# Side-chain swaps in a nanobody against a TfoX N-terminal domain-containing protein

The target was a TfoX N-terminal domain-containing protein from the Terrabacteria group.

Target sequence: MPVKPELREQVEAAIMSRGEVTPRNMMGTTAYMVRGRMFAFWVADGLVAKLSDRARQEFLDRKLGALFQGPQGRGFGEWTRLHLEKQDDLPAVLEGAKHAYEYVRGSAEGAPRSKAKRKGRRK

Starting nanobody, numbered sequentially along its chain: QVQLQESGGGLVQAGGSLRLSCAASGRTSSIAMMGWFRQAPGTEREFVAAILWTNGKTYYADSVKGRFTISIDKAKNTVYLQMNSLKPEDTAVYYCAASVLLSGGSLKRYWGQGTQVTVSS

The predicted pose of the binder on its target:
């Protein structure tokens, strides 16, 4: 079921109001960029959001999302599909979009990736 | 903390036009979208149209596409609904809505008092 306009408008309104967000038309869908990096995009039945490993696991444990597998490639680690069919789905999709924005925006702040990644994540 | 005031409703013959207005006041700096919903007696409130505050992108219910146009005047914190080619089934109370993004990532929706639109055949 394609996402209804009354549900899509609410998610997009929240996304666009956070600041620094640039929407782009990519492969027939809208993707959302922050600081030059994609953090979410629409698929037919929901929003795909880039979540940190911790946030993704929390969403999976709460049954609020599913692993995303993209075309031709594997759905990879950080991408989570958030189904959006009815109003009751909206809180989880809004939460996921918020986490994706914050996660990607924080990662894009120019942290020295080679230095920060040598030690790995402590938690 | 957002107050909404609708105007422009009334009685009109089928095929006619009306223009609704809704002015927002209060803490309007965090409004993410404004829009219109409608409700006929004995039915659920239904979506009509919305416009995103940041970029002016519009959404419409299928039943009104091509006949209704939503627009904004940001300087006046006002949303408009131009309703053309009105039909008896458009008869309803029209409610202005505004959604505000909360710090936790959820939306809070505020509603106006409603304005009656009656389309006679």
């Amino acid at each position: 079921m394609p996402v209804k306009p009354e549900l899509r408008e609410q998610v997009e309104a929240a996304i666009m109001s956070r600041g620094e967000v640039t929407p782009r038309n990519m492969m027939g869908t809208t993707a959302y960029m922050v600081r030059g990096r994609m953090f979410a995009f629409w698929v037919a039945d929901g929003l795909v959001a880039k979540l940190s490993d911790r946030a993704r696991q929390e969403f999976l444990d709460r049954k609020l999302g599913a692993l995303f597998q993209g075309p031709q490639g594997r759905g990879f680690g950080e991408w989570t599909r958030l189904h959006l069919e009815k109003q009751d789905d909206l809180p989880a999709v809004l939460e996921g979009a918020k986490h994706a924005y914050e996660y990607v925006r924080g990662s894009a702040e120019g942290a020295p990736r080679s230095k920060a990644k040598r030690k790995g994540r402590r938690k | 903390q957002v107050q909404l005031q609708e105007s422009g409703g009334g009685l009109v013959q089928a095929g006619g036009s009306l223009r609704l207005s809704c002015a927002a006041s209060g803490r309007t700096s965090s409004i993410a979208m404004m829009g219109w919903f409608r409700q006929a007696p004995g039915t659920e409130r239904e979506f009509v149209a919305a416009i995103l505050w940041t970029n002016g992108k519009t959404y419409y219910a299928d039943s009104v596409k091509g006949r209704f146009t939503i627009s904004i005047d940001k300087a006046k914190n006002t949303v408009y609904l131009q309703m053309n080619s009105l039909k008896p089934e458009d008869t309803a109370v029209y409610y202005c809505a505004a959604s505000v993004l909360l710090s936790g990532g959820s939306l809070k929706r505020y509603w106006g008092q409603g304005t009656q639109v009656t389309v006679s055949s």

Every structure and outcome here was predicted by computation, and none was measured in an experiment.

## 1. Gly105Tyr

Gly105, in the binder's CDR3 loop, only grazed target Arg18, Leu94 and Lys98. Once Gly105Tyr was introduced, the predicted interaction weakened, and the starting design was kept.

The tyrosine lay against target Leu94, Glu95 and Lys98, and binder Met33 reached target Glu9, but binder Leu101 lost target Arg18. Accommodating the ring may have disturbed the loop.

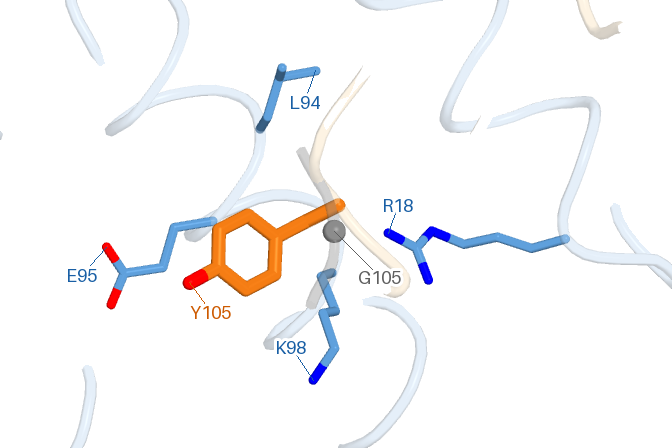
Gly105Tyr, with the old residue in gray, the new one in orange, and target Arg18, Leu94, Glu95 and Lys98 in blue. Dashes in these pictures mark polar contacts in a single prediction; only those that persist from model to model count as bonds in the text.

## 2. Leu52Ile

Leu52, in CDR2, rested on Glu12 and Ala13 of a target helix. The binder with Leu52Ile was a stronger predicted hit than the starting design and became the best design so far.

Isoleucine touched target Glu9 and Ala13. It is the same size as leucine but branches closer to the backbone, a shape that may have fitted the helix better.

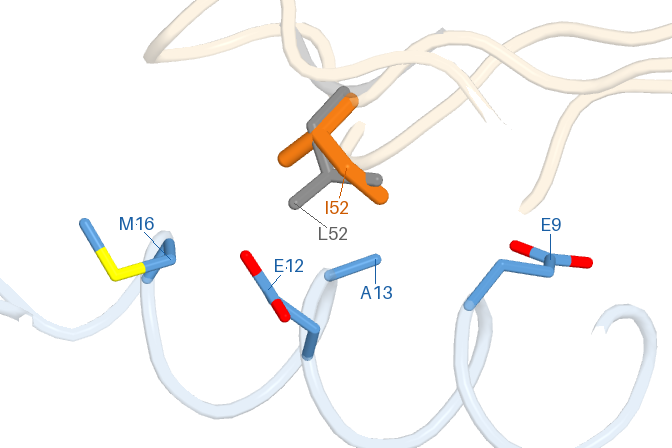
Leu52Ile beside target Glu9, Glu12, Ala13 and Met16.

## 3. Tyr59Phe + Gly105Arg

Tyr59, in CDR2, lay across target Pro5, Arg8 and Glu9 and hydrogen-bonded to Glu12. This variant removed its hydroxyl and put arginine at the lightly engaged binder Gly105. It was predicted to bind far more loosely than the best design so far and was dropped.

No reliable bound arrangement emerged. The missing hydrogen bond or a positive charge near target Arg18 and Lys98 could have been responsible, but the swaps were not tested separately.

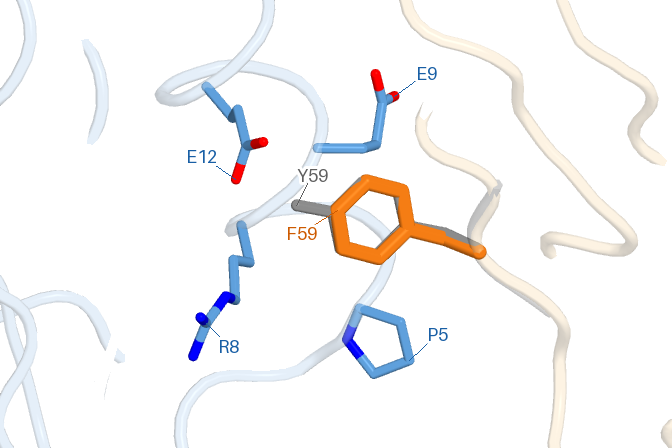
Tyr59Phe overlaid on the earlier pose, with target Pro5, Arg8, Glu9 and Glu12.

## 4. Ile52Met

Binder Ile52 sat against target Glu9 and Ala13. Going by the prediction, Ile52Met probably left the binder holding the target much less tightly, so isoleucine stayed.

The variant could not be placed with confidence. Methionine is longer, unbranched and more flexible, which suggested that this spot needed a compact shape as well as hydrophobicity.

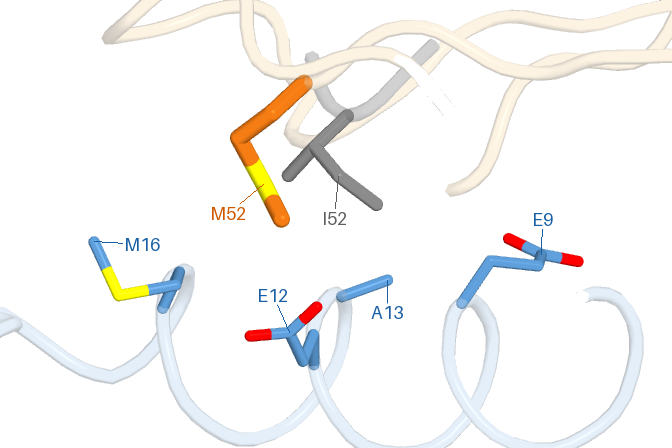
Ile52Met beside target Glu9, Glu12, Ala13 and Met16.

## 5. Tyr59Lys

This swap put a flexible, positive side chain in place of the binder ring that covered target Pro5, Arg8 and Glu9 and bonded to Glu12. Tyr59Lys greatly weakened predicted binding and was discarded.

The modelled complex was too uncertain to show contacts. Although lysine can pair with glutamates, it plausibly could not replace the ring's flat surface, and target Arg8 may have repelled it.

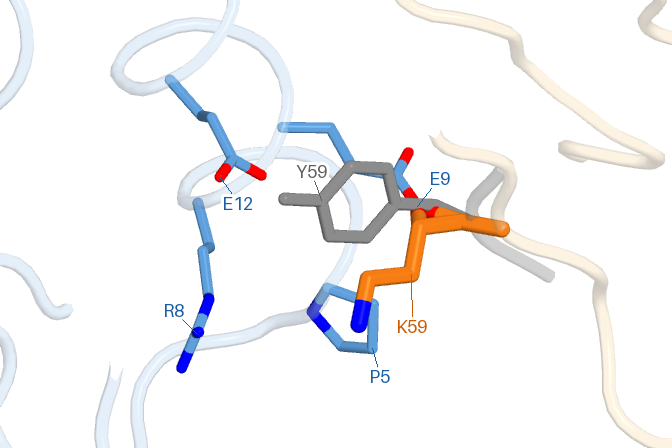
Tyr59Lys beside target Pro5, Arg8, Glu9 and Glu12.

## 6. Thr54Ile

Thr54, in CDR2, made only glancing contact with target Met16. The computed effect of Thr54Ile on binding was positive, and the swap was carried forward alongside Leu52Ile.

Isoleucine settled against target Met16. Trading a small polar side chain for a larger nonpolar one probably covered more of that methionine.

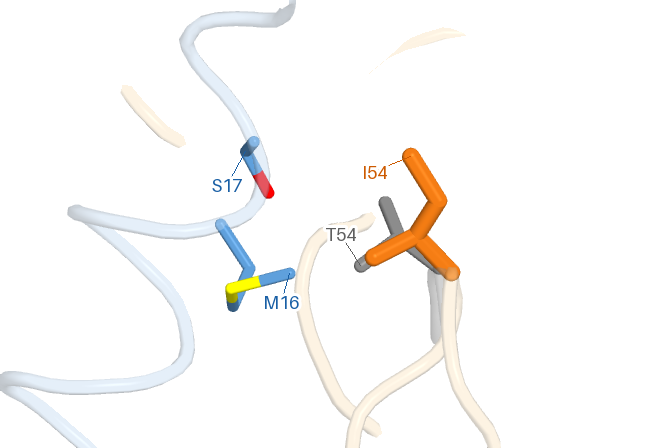
Thr54Ile beside target Met16 and Ser17.

## 7. Ala32Pro + Tyr59Trp + Leu101Ile

Ala32, in CDR1, touched target Ala13, while Leu101, in CDR3, met target Ala14, Ser17 and Arg18. Binder Tyr59 still held its patch from target Pro5 to Glu12. Once all three swaps were introduced, the predicted interaction weakened sharply, and none was kept.

There was no dependable model of the complex. Proline restricts the backbone, tryptophan enlarges the ring and isoleucine moves a branch point, so any of them could have spoiled the fit.

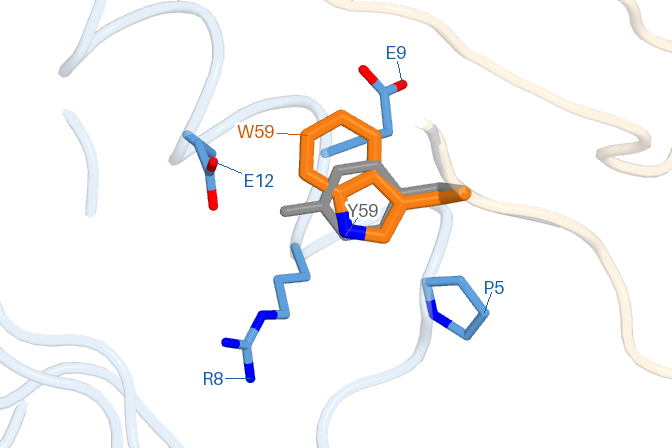
Tyr59Trp overlaid on the earlier pose, with target Pro5, Arg8, Glu9 and Glu12.

## 8. Gly105Leu

Binder Gly105 still lay just within reach of target Arg18, Leu94 and Lys98. With Gly105Leu, the binder was a much weaker predicted hit than the best design so far, and glycine remained.

The new leucine touched target Glu95 and Lys98, while binder Leu101 lost target Ala14 and Arg18. As with tyrosine, bulk here seemed to gain local contact at the expense of another part of CDR3.

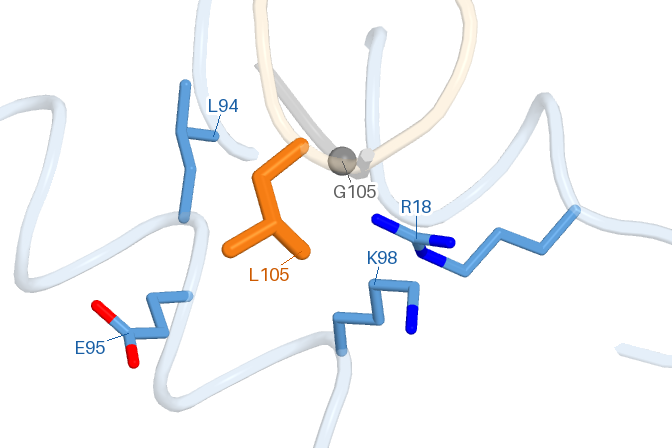
Gly105Leu beside target Arg18, Leu94, Glu95 and Lys98.

## 9. Leu101Tyr

Binder Leu101 nestled against target Ala14, Ser17 and Arg18. The Leu101Tyr variant was computed as likely to bind far more loosely than the best design so far and was set aside.

Its position on the target was unresolved. A long, rigid ring may not have fitted the space that leucine occupied near the end of the helix.

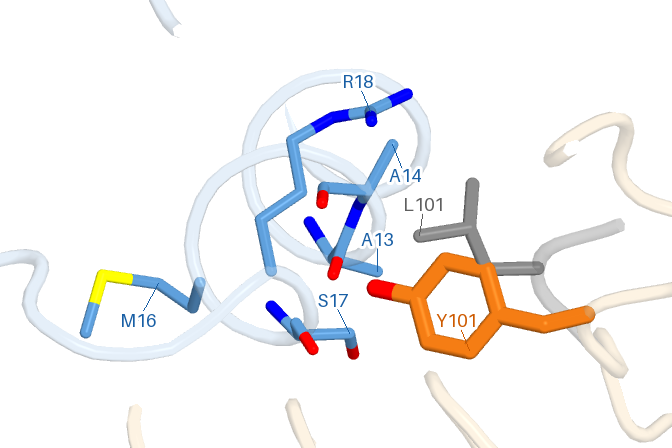
Leu101Tyr overlaid on the earlier pose, with target Ala13, Ala14, Met16, Ser17 and Arg18.

## 10. Ala50Arg + Tyr59Leu + Gly104Ala

In CDR2, Ala50 and Tyr59 both touched target Glu9, with the tyrosine also bonding to Glu12. In CDR3, Gly104 brushed target Lys98. The three swaps probably left binding much looser, according to the prediction, and were not retained.

No trustworthy contacts could be read. Arginine may have crowded a space suited to alanine, and leucine lacked tyrosine's ring and hydroxyl, but no single swap could be blamed.

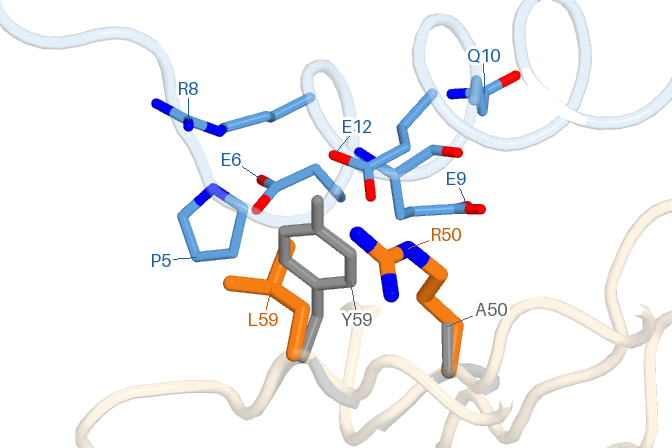
Ala50Arg + Tyr59Leu overlaid on the earlier pose, with target Pro5, Glu6, Arg8, Glu9, Gln10 and Glu12.

## 11. Tyr59Asn + Ser103Trp

This variant shortened binder Tyr59, which spanned target Pro5, Arg8, Glu9 and Glu12, and enlarged CDR3's Ser103, which hardly reached target Lys98. The pair severely weakened predicted binding and was dropped.

The binder again found no convincing placement. Tryptophan may have contributed, but every variant lacking Tyr59 had fared badly, pointing to a need for both its ring and its hydroxyl.

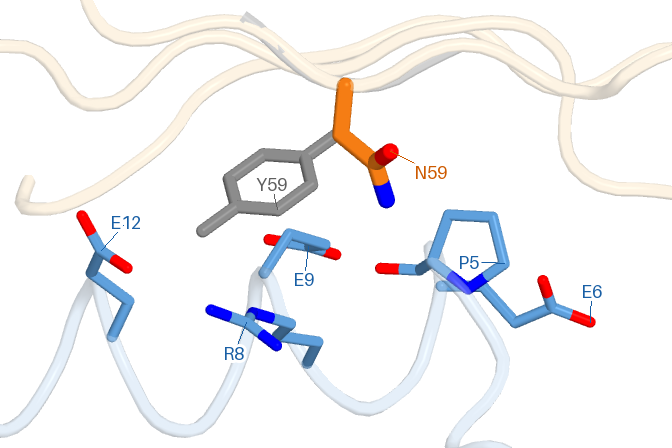
Tyr59Asn overlaid on the earlier pose, with target Pro5, Glu6, Arg8, Glu9 and Glu12.

## 12. Ile54Lys + Gly104Ser

Binder Ile54 leaned on target Met16, and binder Gly104 skimmed target Lys98. The predicted effect of Ile54Lys + Gly104Ser was positive, making this the best design so far.

Lys54 kept the contact with target Met16, and binder Asn55 joined it. Ser104 still scarcely met target Lys98, and binder Lys57 stopped resting on target Glu12. Lysine's hydrocarbon stem could presumably cover methionine much as isoleucine had, but the contacts did not reveal which swap brought the gain.

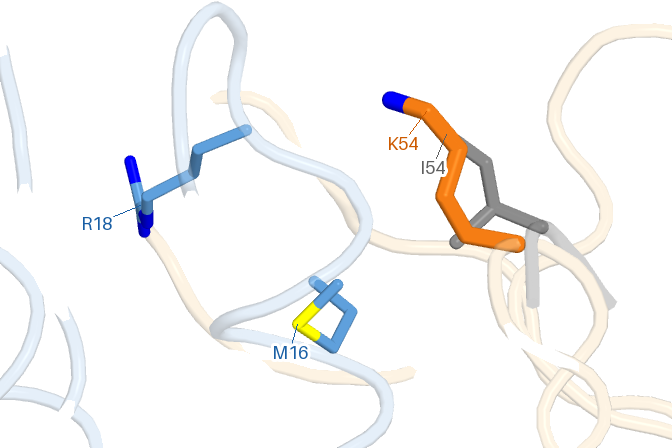
Ile54Lys beside target Met16 and Arg18.

## 13. Gly105Asn

Binder Gly105, now next to a serine, remained in faint contact with target Arg18, Leu94 and Lys98. Once Gly105Asn was introduced, the modelled interaction became far weaker, so the variant was not kept.

Without a reliable bound structure, contacts offered no explanation. Glycine permits unusual backbone shapes, and the loop may have depended on that freedom in this sequence.

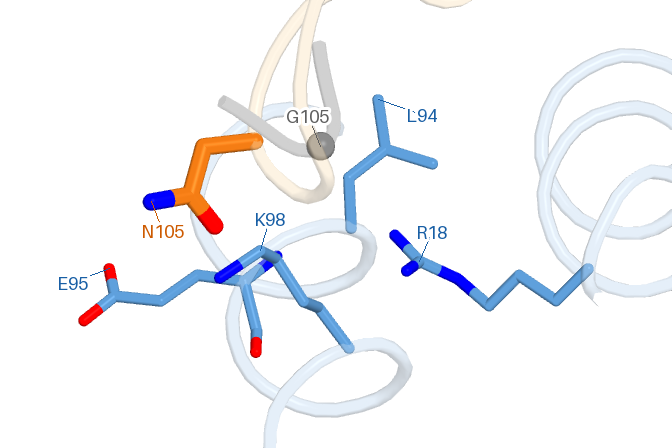
Gly105Asn overlaid on the earlier pose, with target Arg18, Leu94, Glu95 and Lys98.

## 14. Met33Gly + Lys57Arg + Gly105Asn

Here the same swap at Gly105 came with two others. Met33, in CDR1, had touched target Ala13, and Lys57, in CDR2, had sat near the like-charged target Arg8. The binder with all three swaps was a stronger predicted hit than the best design so far and replaced it.

Arg57 lay against target Glu12 and formed a salt bridge with it. Asn105 hydrogen-bonded to target Arg18 and the Leu94 backbone, and rested on Leu94 and Lys98. Gly33 made no consistent contact. Elsewhere, binder framework residue Phe47 gained target Glu9, while binder Leu101 and Leu107 lost target Ser17 and Leu94, respectively.

Since asparagine alone had fared badly, its effect evidently depended on its companions. Removing methionine or adding the salt bridge may have let the binder settle differently, though neither swap was tested alone.

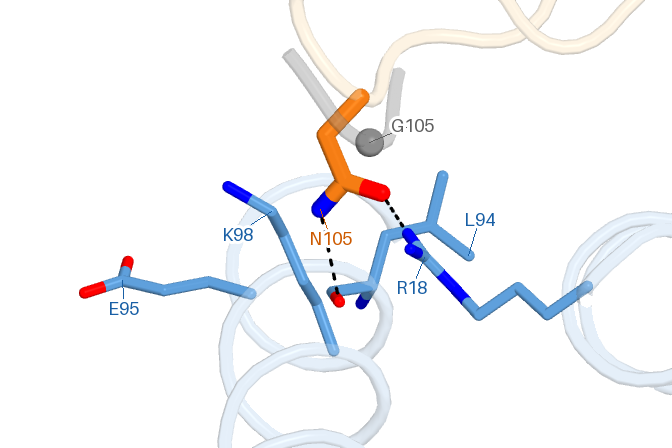
Gly105Asn beside target Arg18, Leu94, Glu95 and Lys98.

## 15. Ile52Leu + Asn105Gly

This variant restored two starting residues. Binder Ile52 by now touched target Glu9, Glu12, Ala13 and Met16, and binder Asn105 bonded to target Arg18 and Leu94. In the prediction, the pair probably left the binder gripping less tightly, so Ile52 and Asn105 stayed.

Leucine reached the same residues as isoleucine, but glycine gave up asparagine's hydrogen bonds. Binder Asn55 lost its bond to target Glu12, and binder Arg57 no longer lay against that glutamate and was close to target Arg8. These changes plausibly outweighed binder Leu107 regaining target Leu94, although each swap's share was unknown.

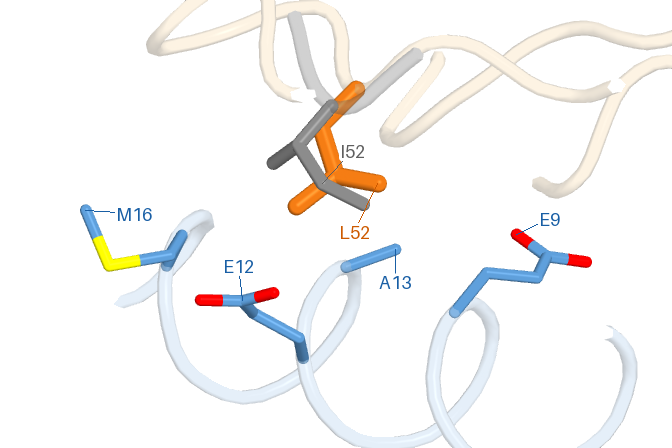
Ile52Leu beside target Glu9, Glu12, Ala13 and Met16.

## 16. Ala32Tyr

The small binder residue Ala32 sat against target Ala13. Ala32Tyr greatly weakened predicted binding and was rejected.

Tyrosine touched target Ser17 instead. Binder Lys54 gained a hydrogen bond to the target's Met16 backbone, but binder Phe47 and Leu101 lost target Glu9 and Ala14, respectively. The ring was probably too large for alanine's place and shifted the binder on the helix.

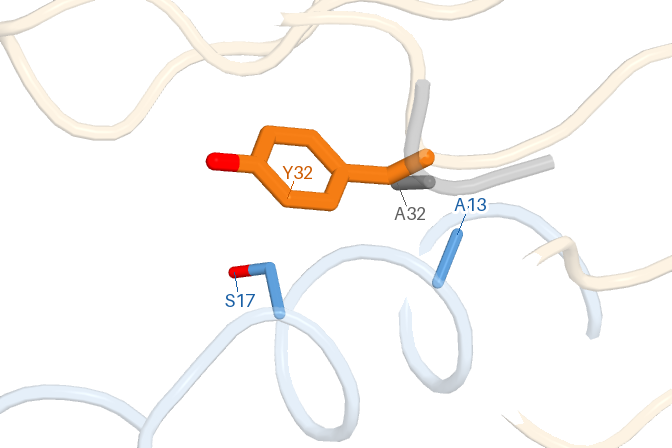
Ala32Tyr beside target Ala13 and Ser17.

## What the predictions favored

The best design overall was variant 14, which was predicted to bind far better than the start. It carried Met33Gly + Leu52Ile + Thr54Lys + Lys57Arg + Gly104Ser + Gly105Asn.

Final sequence: QVQLQESGGGLVQAGGSLRLSCAASGRTSSIAGMGWFRQAPGTEREFVAAIIWKNGRTYYADSVKGRFTISIDKAKNTVYLQMNSLKPEDTAVYYCAASVLLSSNSLKRYWGQGTQVTVSS

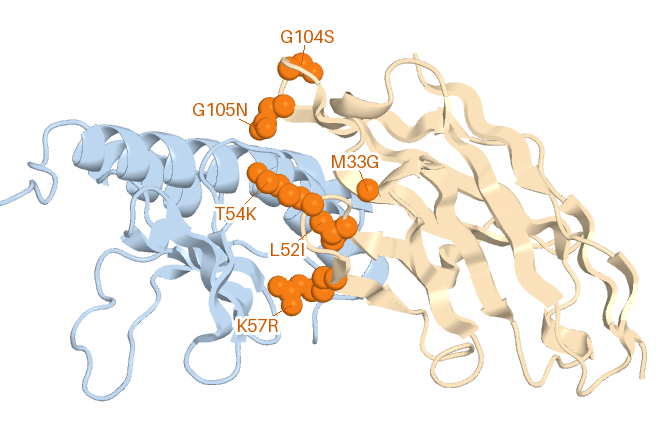
The whole final complex, with the target in pale blue, the binder in pale orange and side chains that differ from the start as orange spheres.

The predictions favored a close fit along the target helix from Pro5 to Ser17. On the binder, this meant small residues at Ala32 and Ala50, compact branched ones at Ile52 and Leu101, and enough hydrocarbon at position 54 to reach target Met16. Binder Phe47 and Tyr59 supplied rings near the start of the helix, and Leu107 covered target Gln10.

Polar partners completed the modelled interface. Target Glu9 paired with binder Arg109, and target Glu12 with binder Asn55, Arg57 and Tyr59. Binder Asn105 added bonds to target Arg18 and Leu94, but was favored only together with Gly33 and Arg57.

The predictions argued against replacing binder Tyr59, putting methionine at 52, or placing bulky side chains at 32, 101 or 105, where even a new contact could cost existing ones elsewhere.